Substitutions in an antibody Fv against Selenomonas Cas2

The target was the CRISPR-associated endonuclease Cas2 from Selenomonas.

Target sequence: MKFLIGYDIAGNRARSRVAKYLEGKAYRIQYSVFLFDGTEREAQEIRAALLALTEAEEGRALFMAPMCEACSARIWKVGKMKEEAEVFIVA

Starting Fv, numbered sequentially along each chain: VH: QVQLVQSGAEVKKPGASVKVSCKASGYNFNDHVLHWVRQAPGQRPEWMGWIYPVNGVTKYSQKFQDRVNLTRDTSASTVFMELINLRFEDTAIYYCIRLYGNMPWGQGTLVTVSS VL: EIVLTQSPLSLPVTLGQPASISCRSSQDLDDDDGDSSLNWFQQRPGQSPRRLIYKASNRDSGVPDRFSGSGSGTDFTLRISRVEAEDIGVYYCMQNVDMSYTFGQGTRLEIK

The predicted pose of the binder on its target:
Amino acid sequence: MKFLIGYDIAGNRARSRVAKYLEGKAYRIQYSVFLFDGTEREAQEIRAALLALTEAEEGRALFMAPMCEACSARIWKVGKMKEEAEVFIVA
Amino acid sequence: QVQLVQSGAEVKKPGASVKVSCKASGYNFNDHVLHWVRQAPGQRPEWMGWIYPVNGVTKYSQKFQDRVNLTRDTSASTVFMELINLRFEDTAIYYCIRLYGNMPWGQGTLVTVSS
Amino acid sequence: EIVLTQSPLSLPVTLGQPASISCRSSQDLDDDDGDSSLNWFQQRPGQSPRRLIYKASNRDSGVPDRFSGSGSGTDFTLRISRVEAEDIGVYYCMQNVDMSYTFGQGTRLEIK
């Protein structure tokens, strides 16, 4: 199952720790956007870890969106992603 | 306003277990992990672990991982810390804590281990 | 496990004078970007601890500007530029590297 993960974090350290943590587990699509392909249990663990890693950050914003296979196949993207990825969601 | 309200003081014998509750209110439960820390008289605080109450994911201190269990009841907005095989050295005040923003601590729960 | 060692353990001060508290870590607390995972807490008599400083040098909201933190790597300092009566209590350093947390032994700040 695929999960789209994004964040907006002002502090450089917390932002770097989140990116480093996610680079070991997921594809980096944009600077602060990752695509994780894995189990619901793994996604739950990532969610809790992101909260712990950023707990000192005022005004942090985090999201994780699950995507079914049918929805993933319909994602629209333009341009070159930071890493090879199957999907990108345009706002 | 954020509040962390803990269960009352407990007196236990060595070898028993204790379960301390912490009811959280005044913030979005979805947004924060909760920590447990204890402080024995005249000693430094000791971090025991954290739980994300929404999904039950935990992380434990190596010192306590064999004896502590963190759980939750999401319908009651409550987390629990259970410590088994109690020793005299476990006599302490046990706090639940949110480490974000102004970092509210629970009022503390005194656990006394005596024979 | 990362061990934090504070000095002094007891610090008598005169009101209005500066105070300095040291914390030394058994391991480097800096990340690749040069930030430090070191926090300072104040515990007033009969109260729960309160965070004063995070990331070695950032004051928390509502903390008076007479409190400042400095240091990097393994050596960190909390300074109070002018001690007031309300500053009496125990001060702890705490590290939060890798989502694992430890505290220093505490420094008791006392009048005189």

Nothing was measured at the bench: every structure and outcome here is a computed prediction.

The first mutant changed heavy Val33 to Pro and light Asp33 to Ser. The valine had rested against target Ala52, and the aspartate had hydrogen-bonded to target Ser16. The pair was predicted to make the Fv a looser binder than the start, which remained the working design. No reliable pose emerged, so contacts could not explain the loss, and neither substitution could be blamed alone.

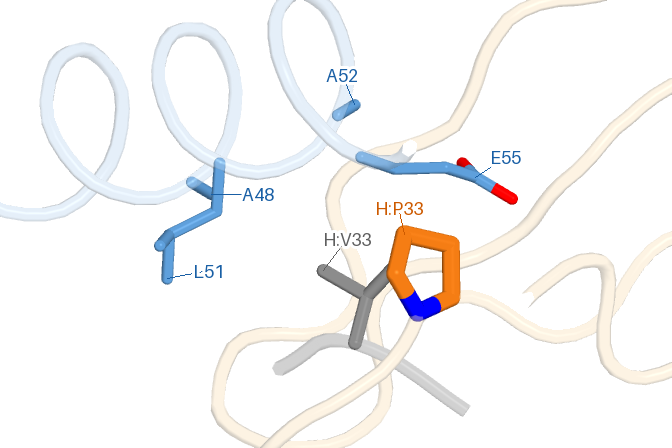
Heavy Val33 to Pro, with the old side chain gray, the new one orange, and target Ala48, Leu51, Ala52 and Glu55 blue. Each close-up shows one of several predicted models, with close polar atoms joined by dashes; only those that persist from model to model count as bonds in the text.

Heavy Asn30, which only grazed target Leu51, was next changed to His. This mutant was predicted to match the working design and was not kept. Histidine made the same faint contact, suggesting that the position lay too near the edge of the interface to matter much.

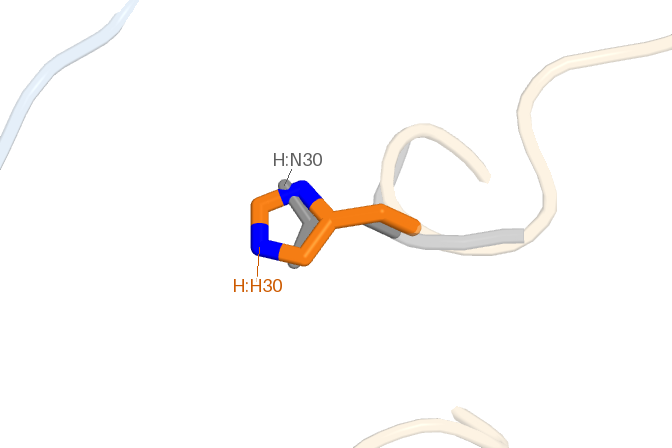
Heavy Asn30 to His, with no target residue near enough to be drawn.

Heavy Val33 to Ile revisited the side chain lying against target Ala52. Predicted affinity moved upward, and this became the working design. Isoleucine kept the same partner. It is branched like valine but a carbon larger, so it probably filled the space beside the small alanine more snugly.

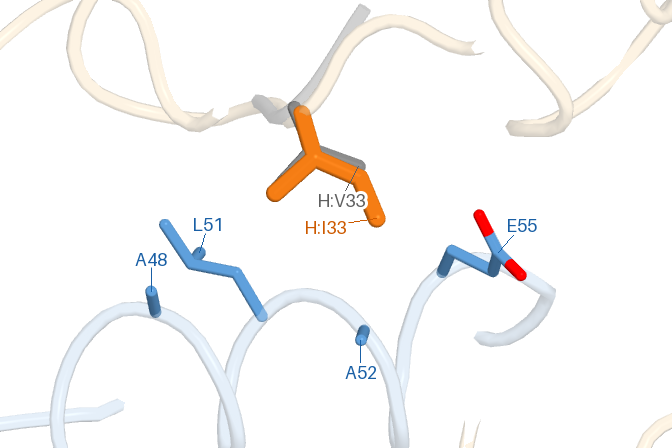
Heavy Val33 to Ile, with target Ala48, Leu51, Ala52 and Glu55.

Light Asp98 to Gly removed a side chain at a position in marginal contact with target Arg17. The mutant was expected to bind about as well as the working design and was set aside. The glycine backbone hydrogen-bonded to Arg17, while light Asp32 lost its salt bridge to target Lys20, so gains and losses may have cancelled.

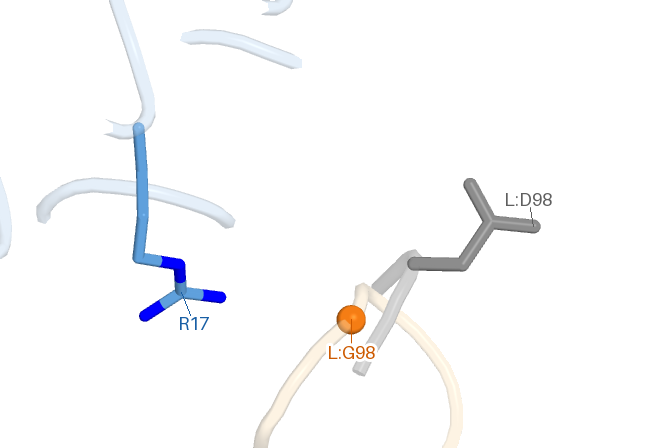
Light Asp98 to Gly, with target Arg17.

Heavy Asn55 to Leu replaced an amide that lay against target Gln44 and hydrogen-bonded to its backbone. The substitution loosened the modelled binding and was dropped. Leucine touched target Gln44 and Arg47 but could not form the hydrogen bond, which in this pose was apparently worth more than the added packing.

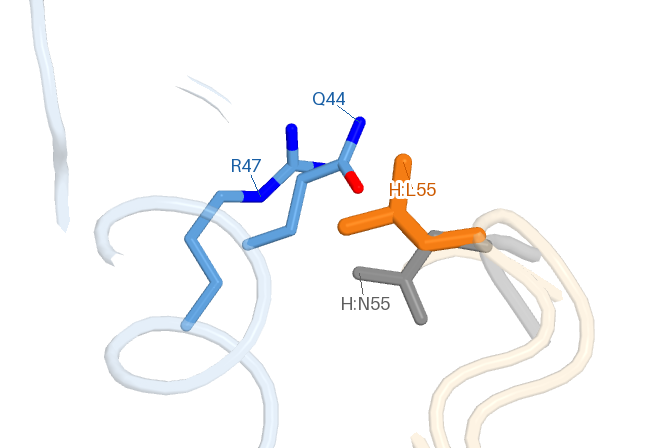
Heavy Asn55 to Leu, with target Gln44 and Arg47.

Light Asp33 to Glu lengthened the side chain that hydrogen-bonded to target Ser16. In the prediction, this mutant matched the working design, which stayed unchanged. Glutamate leaned on Ser16 without the bond, suggesting that this particular bond was dispensable.

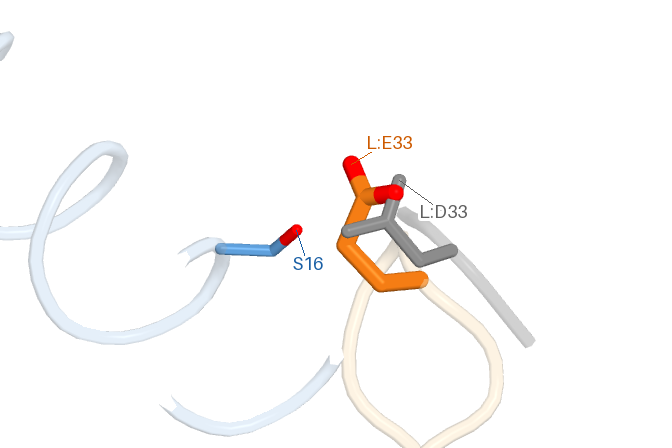
Light Asp33 to Glu, with target Ser16.

Heavy Tyr52 to Ile replaced a ring that sat against target Ala48 and Leu51. Computed affinity rose, and the substitution was carried forward. Isoleucine retained Ala48 as a partner, and the pose shifted. Heavy Ile33 and His35 now pressed against target Glu55, and heavy Val54 reached target Ala48. Meanwhile, heavy Trp50 left target Ala48 and Ala52, and the backbone of heavy Asp31 lost its hydrogen bond to target Arg60. The smaller side chain may have let the heavy loops settle more favorably on the target helix.

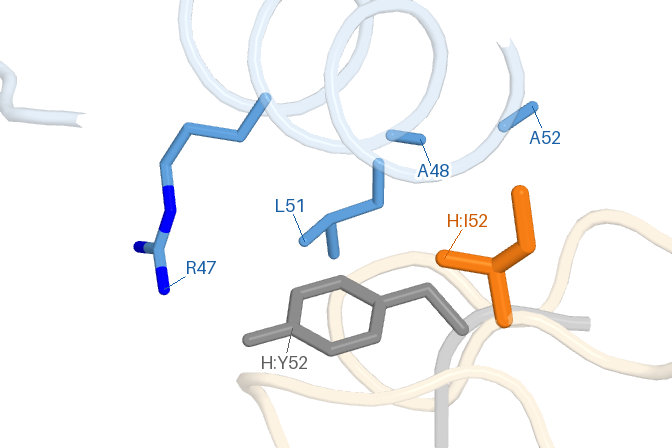
Heavy Tyr52 to Ile, with target Arg47, Ala48, Leu51 and Ala52.

The next mutant combined heavy Val57 to Arg with light Asp35 to Asn. In the shifted pose, neither old residue had a lasting contact with the target. The mutant was predicted to bind more avidly than the working design, and both substitutions were kept. Neither new residue made a steady contact either, so the gain was unexplained and could not be assigned to one of them. Both made the Fv's net charge more positive, which might suit the site's glutamates at a distance.

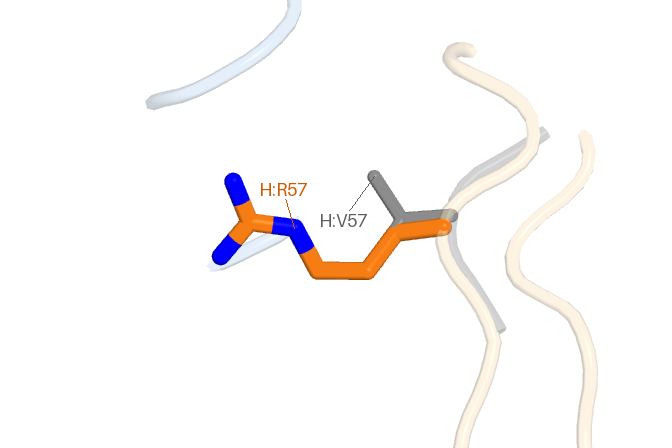
Heavy Val57 to Arg, with no target residue within drawing range.

Heavy Asn55, by now only brushing target Gln44, Glu45 and Ala48, was changed to Val. This made predicted binding neither tighter nor looser, and asparagine stayed. Valine packed against those same residues, and heavy Arg57 gained a salt bridge to target Glu45. Unlike the earlier leucine, valine displaced no hydrogen bond to the target backbone, which may be why it was tolerated.

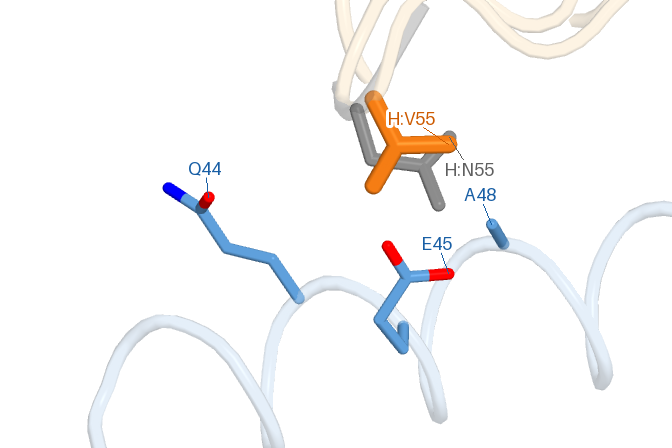
Heavy Asn55 to Val, with target Gln44, Glu45 and Ala48.

Heavy Val54 to Ala shortened a side chain nestled against target Gln44 and Ala48. The mutant was predicted to underperform the working design by a wide margin and was discarded. Its pose was too uncertain to give contacts, but the valine's methyl groups had plausibly helped seat the loop on the helix.

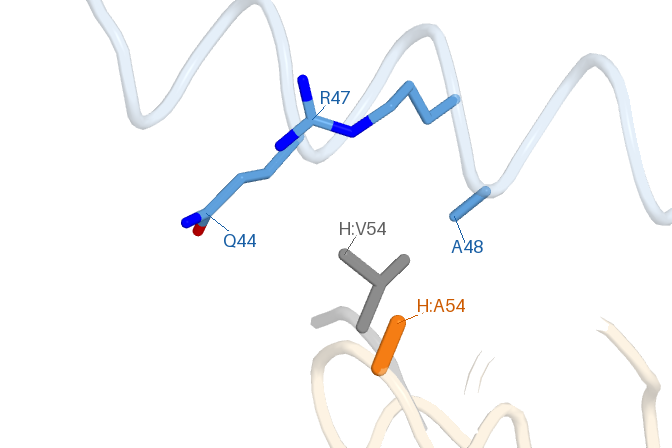
Heavy Val54 to Ala, with target Gln44, Arg47 and Ala48.

Heavy Asp31 to Asn came together with heavy Arg57 to Phe. The aspartate had formed a salt bridge with target Arg47, while the arginine had no consistent partner. Modelled affinity fell sharply, and neither substitution was kept. Asn31 merely skimmed target Leu51 and Arg60, and Phe57 found no steady contact. Packing was also lost between heavy Ile33 and target Leu51, and between heavy Tyr100 and target Glu55. Removing either charge could have contributed, but the two effects could not be separated.

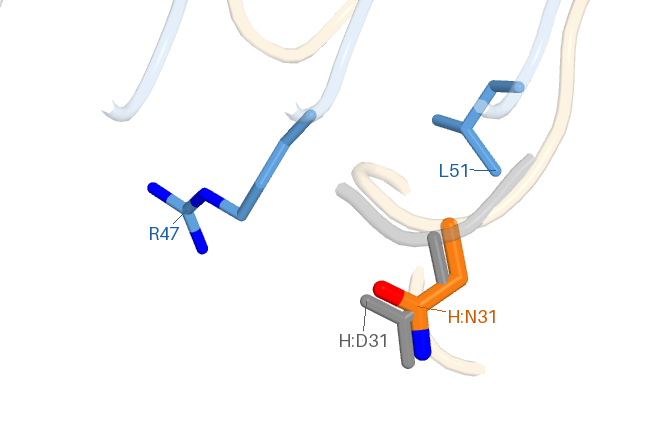
Heavy Asp31 to Asn, with target Arg47 and Leu51.

Heavy Asn102 to Gly altered a CDR-H3 residue with no stable hold on the target. The mutant was predicted to bind more avidly and became the working design. Glycine just reached target Glu58, too little to explain the gain, although its small size and flexibility may have helped the loop fit. Heavy Asp31 lost its salt bridge to target Arg47, so that bridge was apparently not essential.

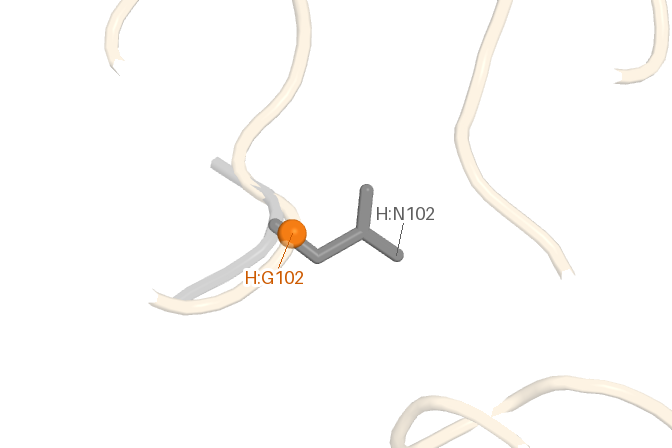
Heavy Asn102 to Gly, with no target residue close enough to appear.

Light Tyr101 to Arg replaced a residue that hydrogen-bonded to target Glu55. The substitution was expected to leave binding no tighter and no looser, and it was not adopted. Arginine formed a salt bridge with Glu55, but light Met99 lost its packing there, and heavy Tyr100 lost a hydrogen bond to the backbone of target Arg60. These losses may have offset the new charge pair.

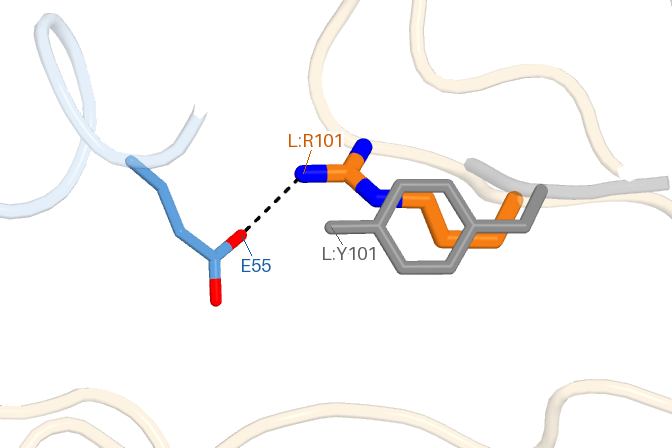
Light Tyr101 to Arg, with target Glu55.

Heavy Val54 to Lys was paired with heavy Leu99 to Tyr. The valine had packed against target Arg47 and Ala48, and the leucine had lightly touched target Glu55 and Glu58. The mutant was predicted to fall far short of the working design and was rejected. It had no dependable pose. Lysine beside Arg47 could have brought repulsion and, like alanine before it, sacrificed the valine's fit, but the bulky tyrosine could also have been responsible.

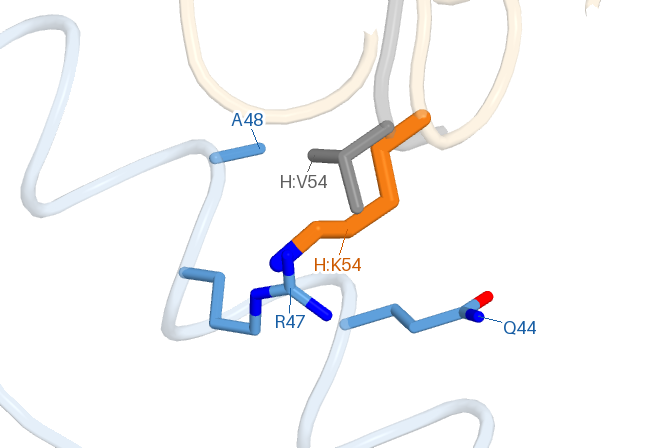
Heavy Val54 to Lys, laid onto the earlier design's pose, with target Gln44, Arg47 and Ala48.

Another mutant joined heavy Asn28 to Asp with light Tyr101 to Arg. The asparagine had no regular target contact, and the tyrosine hydrogen-bonded to target Glu55. Predicted affinity did not move appreciably, and the working design stood. Asp28 gained no partner, while Arg101 again bridged to Glu55 as light Met99 lost its contact there. A close approach of like charges, light Asp60 and target Glu58, also disappeared. The exchanges again seemed to balance.

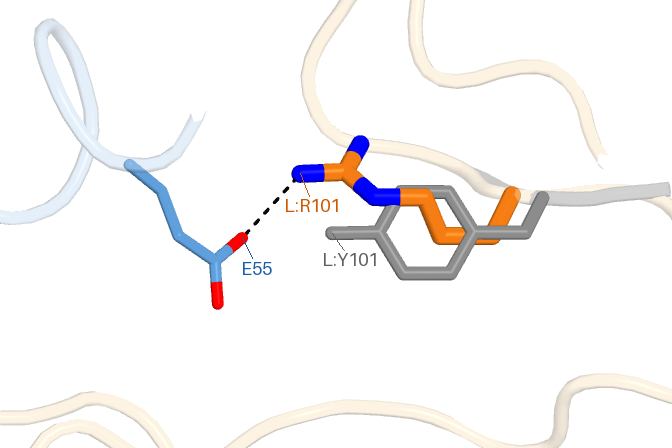
Light Tyr101 to Arg in the double mutant, with target Glu55.

The best design overall carried heavy Val33 to Ile, Tyr52 to Ile, Val57 to Arg and Asn102 to Gly, plus light Asp35 to Asn. It was predicted to bind far better than the start, with a confidently modelled interface.

Final sequence: VH: QVQLVQSGAEVKKPGASVKVSCKASGYNFNDHILHWVRQAPGQRPEWMGWIIPVNGRTKYSQKFQDRVNLTRDTSASTVFMELINLRFEDTAIYYCIRLYGGMPWGQGTLVTVSS VL: EIVLTQSPLSLPVTLGQPASISCRSSQDLDDDDGNSSLNWFQQRPGQSPRRLIYKASNRDSGVPDRFSGSGSGTDFTLRISRVEAEDIGVYYCMQNVDMSYTFGQGTRLEIK

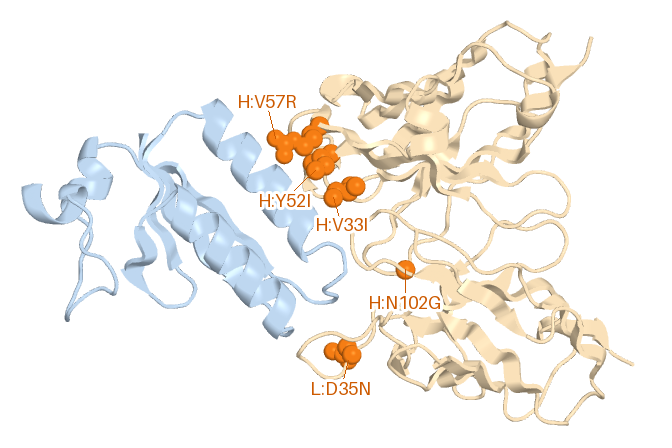
The whole final complex, with the target pale blue, the Fv pale orange and the side chains that differ from the start as orange spheres.

Taken together, the predictions favored branched aliphatic side chains against the target helix bearing Ala48, Leu51 and Ala52. Heavy Ile33, Ile52 and Val54 covered this patch, joined by light Met99. Fit seemed to count for more than size, since heavy position 33 gained from growing and heavy position 52 from shrinking.

Around that patch, the favored design offered hydrogen bonds and positive charges to the target's glutamates. Heavy His35 and light Tyr101 bonded to Glu55, heavy Asn55 and Arg57 met Glu45 in the final model, and light Lys55 and Arg51 paired with Glu57 and Glu58, respectively. Heavy Tyr100 and Gly101 held the target loop from Glu58 to Arg60, with glycine preferred at neighboring heavy position 102 and heavy His32 also bonding to Arg60. Acidic light Asp31 and Asp33 covered the target's Asn12 and Arg13.

The predictions argued against trimming heavy Val54 to alanine, and against trading a hydrogen bond to the target backbone for hydrophobic bulk at heavy position 55. Other substitutions were disfavored only as pairs: heavy Pro33 with light Ser33, heavy Asn31 with heavy Phe57, and heavy Lys54 with heavy Tyr99. A new salt bridge was not enough to raise predicted affinity, and the most consistent preference was for close nonpolar packing on the helix.